A tyrosine on a loop, with a leucine and an arginine for neighbors, marked the patch of urease accessory protein UreE from Sphingobacterium where this antibody Fv was modelled to sit. Every structure and binding outcome here was computed, and none was measured in an experiment.

The target sequence: MIVTEITRNSRYEQIHKRHDLLAIEWYEATKRIQRLRTAEGMDIAIRLLGNTACLKEGDILYEDDEKVVIVTIRPCSVIKVIAADFLDIAYLCSEIGNKHLPLFVEANELLMPYERSMFEWLSKHGFGPELCERQLLYQLNANVGSRHHEQLKFSTKNISIMIDSK

The starting Fv: VH: EVQLVQSGAEVKKPGESLKISCKGSGYRFTLYWIGWVRQMPGKGLEWMGIILPLDDYTRYSPSFQGQVTISADKSISTAYLQWSSLKASDTAMYYCAREGQGFYLGGALDYWGQGTLVTVSS VL: QSVLTQPPSVSGAPGQRVTISCTGSSSNIGGGNYVHWYQQLPGTAPKLLIYGNNKRLSGVPDRFSGSKSGTSASLAITGLQSEDEADYYCQSGDDSTDASVFGGGTKLTVL

Antibody residues carry H: or L: for the heavy or light chain, and target residues have no prefix. Numbering runs sequentially along each chain.

At the start, H:L52, H:L54 and H:D55 of CDR-H2 gathered around that tyrosine, Y114, while H:Y57 leaned on R116. CDR-H1 and CDR-H3 covered the stretch from F127 to C132, and salt bridges joined H:R59 to E120 and L:D95 to K124. Each round tested a variant of the running best.

In round 1, the model said H:D55I greatly weakened the interface. The aspartate had rested against Y114 and hydrogen bonded to it. Isoleucine has no polar side-chain atoms to make that bond, a plausible cost, though the variant could not be placed reliably on the target.

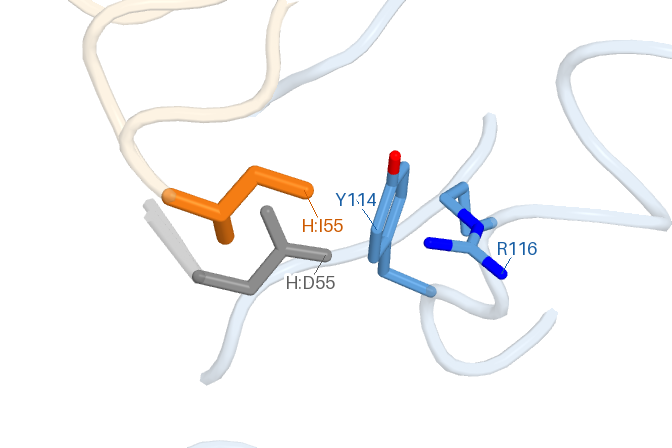
H:D55I beside Y114 and R116, with the old side chain gray, the new one orange and target residues blue. Each close-up shows one of several predicted models, with close polar atoms joined by dashes; the discussion ignores those that don't recur across predictions.

Carrying H:Y57Q in round 2, the binder was impaired in predicted binding. The tyrosine had lain against R116, and aromatic rings make good partners for arginine's flat guanidinium group. No dependable pose emerged, so the loss of that broad surface was only a likely explanation.

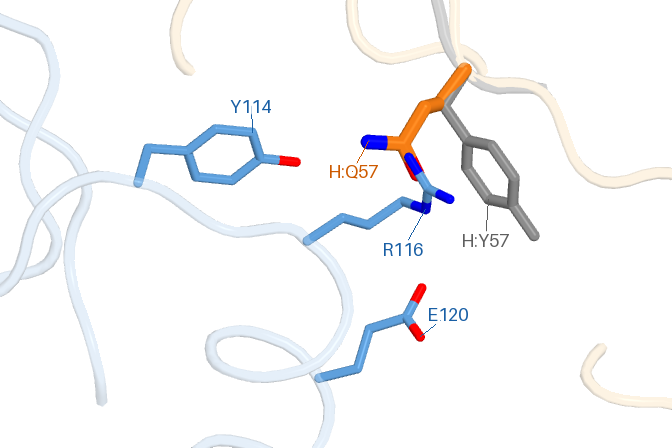
H:Y57Q laid onto the earlier pose, with Y114, R116 and E120.

Round 3 tried H:L52I, and the predicted outcome was a loss of affinity. The leucine had touched both Y114 and L131. Isoleucine is just as greasy but branches closer to the backbone, which suggested that shape mattered here, although the new contacts remained uncertain.

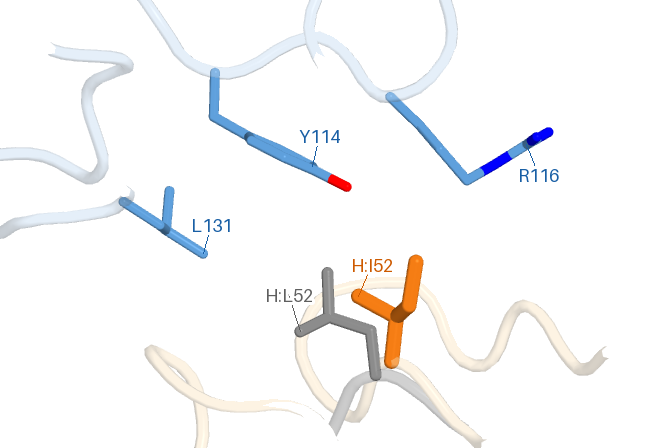
H:L52I with Y114, R116 and L131.

Next to the running best, round 4's H:Y57R variant was expected to bind far worse. It put a positive charge where the ring had met the equally positive R116. Repulsion could explain why arginine fared worse than glutamine, but there was no trustworthy pose to check.

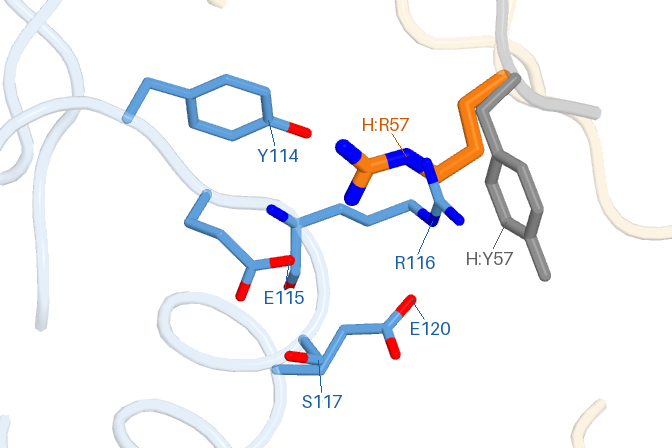
H:Y57R laid onto the earlier pose, with Y114, E115, R116, S117 and E120.

When H:D55E and H:R59Y were introduced in round 5, modelled binding was weakened. The first lengthened the acid that bonded to Y114, and the second removed the charge that paired with E120. Either could have hurt, and the variant's placement was too uncertain to say more.

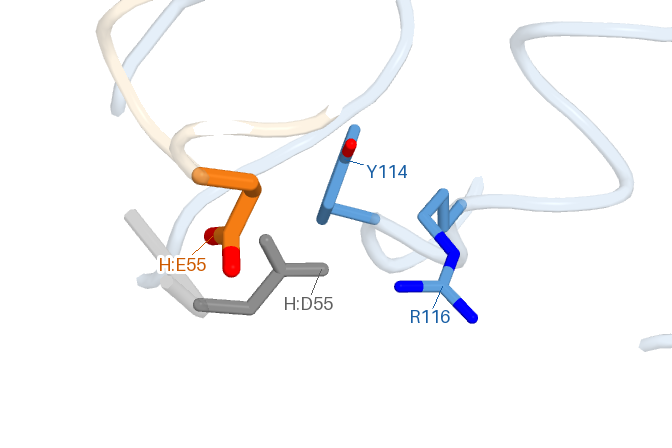
H:D55E near Y114 and R116.

In round 6, H:L54F was predicted to reduce affinity sharply. The leucine had sat against S77 and Y114, while the phenylalanine variant found no convincing pose. A rigid ring may have been too bulky for that spot. The starting design remained the running best.

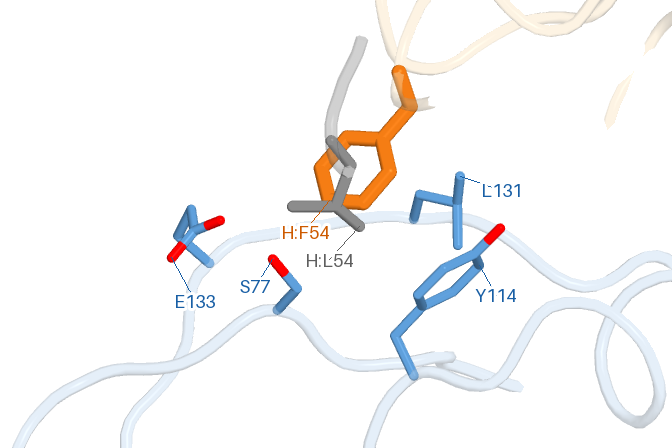
H:L54F with S77, Y114, L131 and E133.

For round 7, the model said H:W33Y strengthened the interface. In CDR-H1, the tryptophan had only grazed R116, F119 and E120. Tyrosine settled against F119 and hydrogen bonded to E120, so a smaller ring with a polar tip seemed to suit this partly aromatic, partly charged helix. The change was kept.

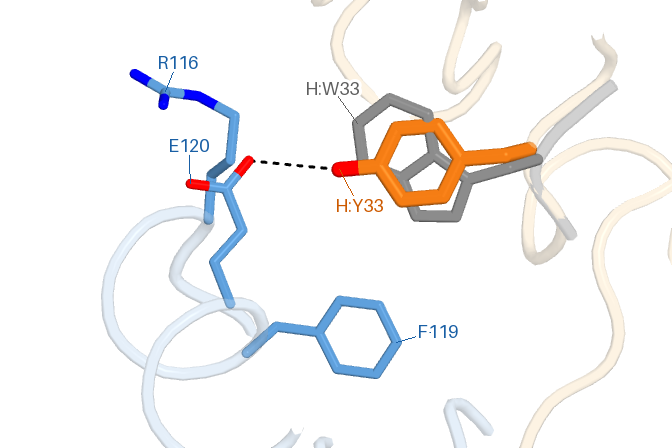
H:W33Y facing R116, F119 and E120.

With H:L31F in round 8, the binder improved in predicted binding and became the running best. This CDR-H1 leucine had contacted L131 and C132. Phenylalanine held on to both and reached S77 and E133 as well, apparently covering more of the target's strands. Elsewhere, H:D55 gained a salt bridge with R116 and the one between H:R59 and E120 returned, so the benefit may have extended beyond the ring.

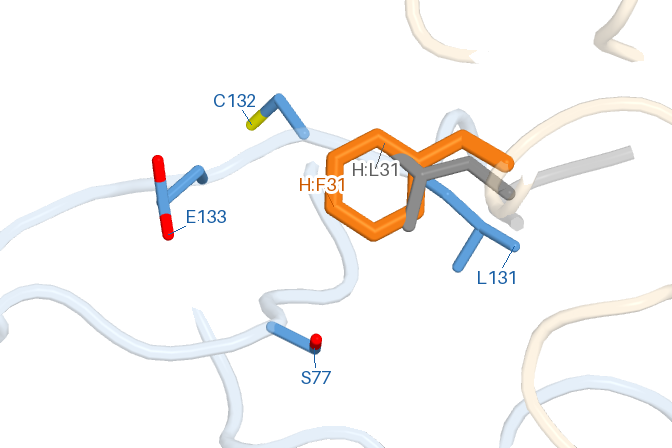
H:L31F with S77, L131, C132 and E133.

Round 9 paired H:L54Y with H:F103T, and the prediction was a large loss of affinity. H:L54 had still rested on S77 and Y114, whereas H:F103 in CDR-H3 by then only brushed S123. No reliable pose resulted. The echo of H:L54F cast suspicion on the ring at H:54, though the threonine could not be cleared.

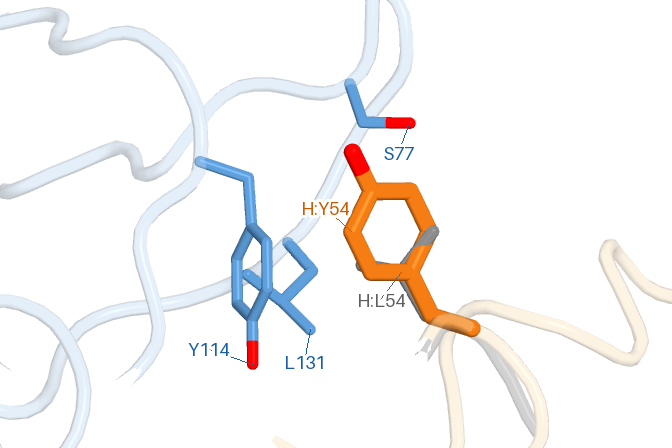
H:L54Y laid onto the earlier pose, with S77, Y114 and L131.

Set beside the running best, the H:Y57W variant of round 10 was computed to bind about equally well. Tryptophan lay against R116 just as tyrosine had. Together with the glutamine and arginine results, this pointed to an aromatic face as the useful feature, with no reward for a larger one. Tyrosine stayed.

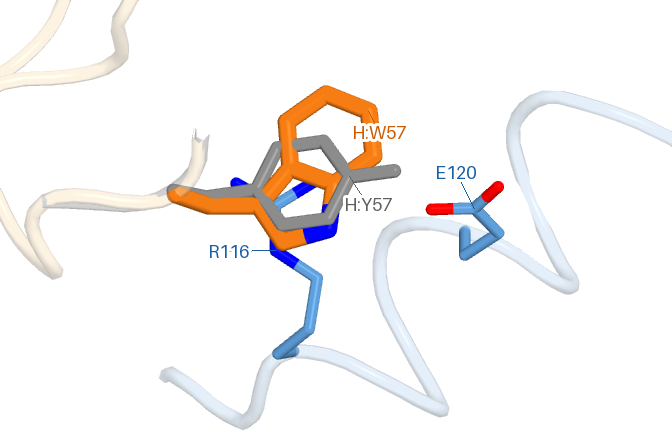
H:Y57W beside R116 and E120.

When H:Q101L and H:Y104D entered CDR-H3 in round 11, predicted binding was weakened. The glutamine had contacted E130 and L131 and hydrogen bonded to the L131 backbone, while the tyrosine had lain on S123 and K124. Neither replacement kept a consistent hold on the target. A new hydrogen bond from H:Y57 to E120 and a salt bridge from L:D98 to K124 apparently fell short of compensating, and the pair was dropped.

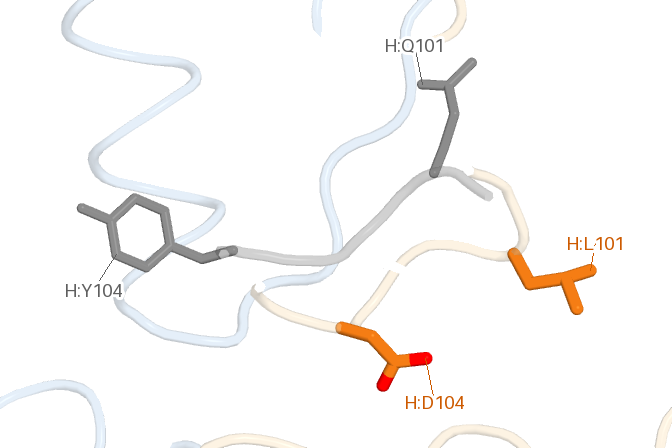
H:Q101L and H:Y104D, with the old binder laid onto the new pose and no target residue close enough to draw.

H:D55W, in round 12, was predicted to cut affinity severely. The aspartate had been engaging both Y114 and R116. Tryptophan turned up against A23, T72, R74 and P75, with a hydrogen bond to T72, because the antibody had taken a different pose. Those fresh contacts probably signalled that the original site could not accommodate so large a residue.

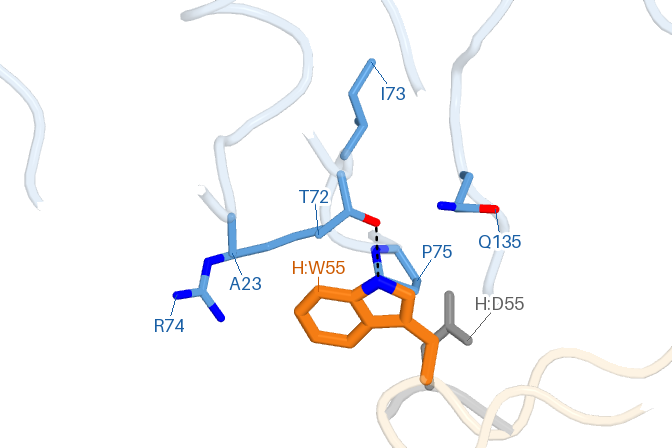
H:D55W, with the old binder laid onto the new pose, near A23, T72, I73, R74, P75 and Q135.

In round 13, the model said H:F103K and H:G107N together strengthened the interface. Where phenylalanine had skimmed S123, lysine hydrogen bonded to the backbone of G126. A long, flexible donor is well suited to reaching a loop's exposed carbonyls. Position H:107 made no lasting target contact before or after, but replacing glycine can restrain a loop, so neither change could take sole credit. Both were carried forward.

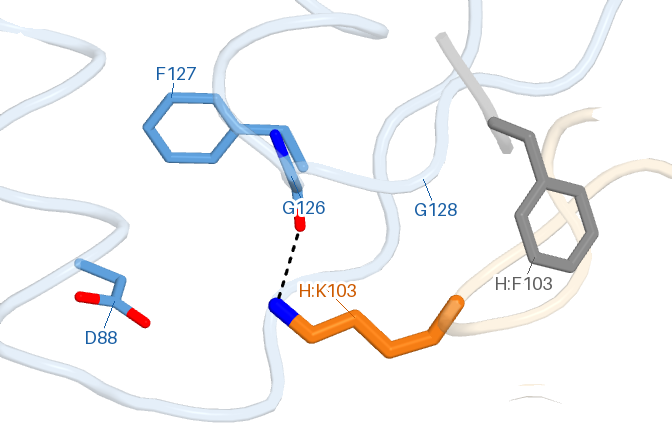
H:F103K, with the old binder laid onto the new pose, near D88, G126, F127 and G128.

Carrying H:L52D in round 14, the binder was badly impaired in predicted binding. The leucine had spanned Y114 and L131, and the variant had no credible placement. Burying a charge against those side chains would be costly, which could explain why aspartate did more harm than isoleucine.

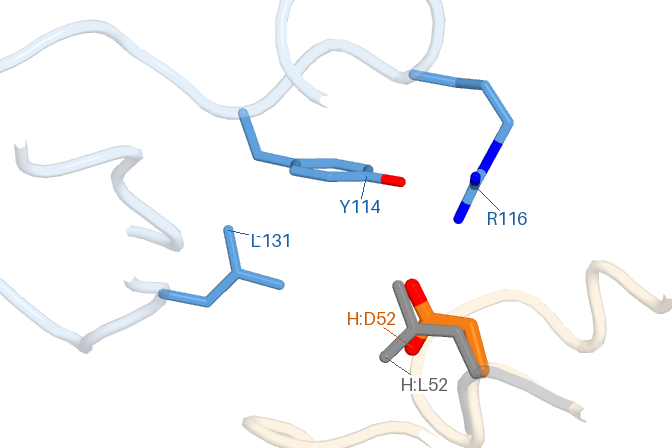
H:L52D laid onto the earlier pose, with Y114, R116 and L131.

Round 15 combined H:F31Y and H:Q101K, for a predicted loss of affinity. Tyrosine kept the contacts with L131, C132 and E133 and added a hydrogen bond to S77. Lysine preserved the E130 contact and the bond to the L131 backbone but no longer nestled against L131, and H:L52 slipped off Y114. Looser packing may have outweighed the extra bond, though the blame could not be assigned to either change.

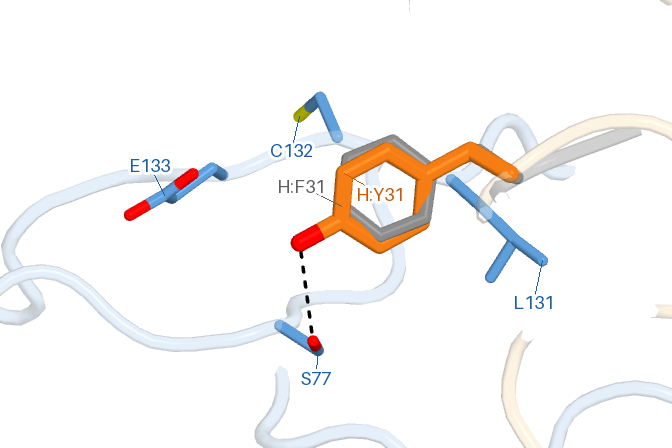
H:F31Y with S77, L131, C132 and E133.

Next to the running best, round 16's H:G102F variant was expected to bind worse. The CDR-H3 glycine had lightly touched G128, P129 and E130, while phenylalanine merely grazed G128. The rest of the loop gained contacts with F119, S123 and G126, but CDR-H1 lost a salt bridge from H:R28 to E133 and a hydrogen bond from H:Y33 to R116. Making room for the ring may have shifted one loop at the other's expense.

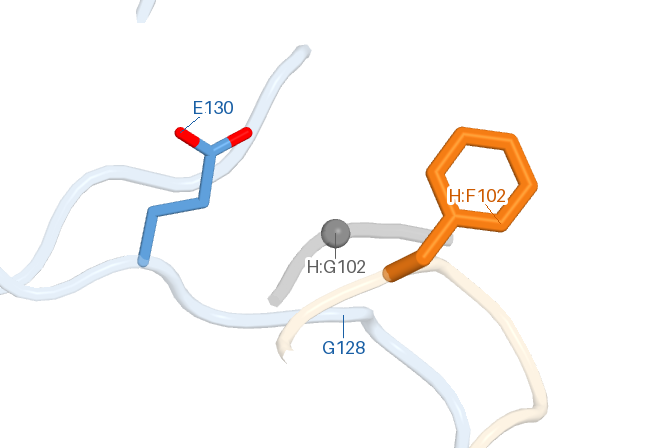
H:G102F near G128 and E130.

When H:D55I and H:N107R were introduced in round 17, computed binding was greatly weakened. Isoleucine still touched Y114 and R116, but without the aspartate's hydrogen bond or salt bridge. Arginine formed a salt bridge with E120, where asparagine had had no steady partner. Nearby, H:L54 traded S77 for L131, H:L52 lost L131, H:Y33 lost its bond to R116, and CDR-H3 picked up F119 and P129. Since H:D55I had done similar damage alone, it was the likelier cause.

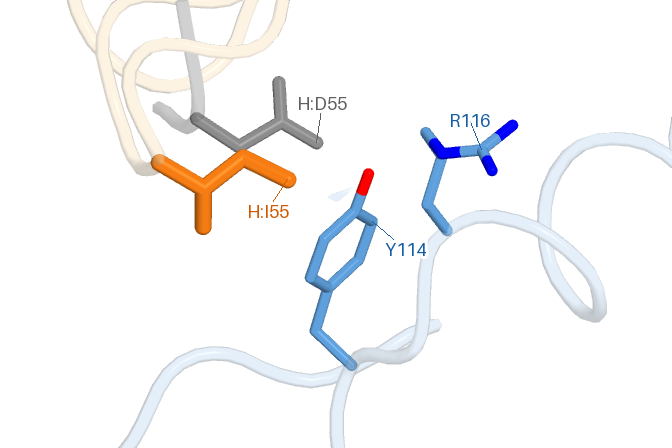
H:D55I beside Y114 and R116.

The best design overall came from round 13. It carried H:L31F, H:W33Y, H:F103K and H:G107N, and was predicted to bind far better than the start, with a confidently modelled interface.

Its sequence: VH: EVQLVQSGAEVKKPGESLKISCKGSGYRFTFYYIGWVRQMPGKGLEWMGIILPLDDYTRYSPSFQGQVTISADKSISTAYLQWSSLKASDTAMYYCAREGQGKYLGNALDYWGQGTLVTVSS VL: QSVLTQPPSVSGAPGQRVTISCTGSSSNIGGGNYVHWYQQLPGTAPKLLIYGNNKRLSGVPDRFSGSKSGTSASLAITGLQSEDEADYYCQSGDDSTDASVFGGGTKLTVL

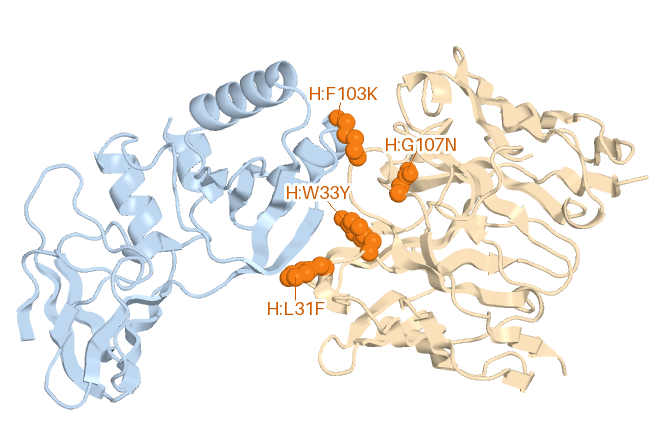
The whole final complex, with the target pale blue, the binder pale orange and side chains that differ from the start as orange spheres.

The predictions favored a closely fitted CDR-H2 around Y114 and R116. That meant leucines at H:52 and H:54, a short acid at H:55 to bond with both target residues, and an aromatic ring, tyrosine or tryptophan, at H:57. In CDR-H1 they favored phenylalanine at H:31 across L131 to E133, and tyrosine at H:33 against F119, with its hydroxyl near the helix's charged residues.

In CDR-H3, the preferred design reached the target's backbone through glutamine at H:101 and lysine at H:103, with asparagine at H:107, although all three were tested only in paired changes. Glycine was preferred to a ring at H:102. Complementary charges completed the interface, pairing H:R28 with E133, H:R59 with E120 and L:D98 with K124.

The predictions argued against a charge or a differently branched side chain at H:52, a ring at H:54, a hydrophobic residue at H:55 and a positive charge at H:57. They also cautioned against trusting a new hydrogen bond or salt bridge when established contacts were lost along with it.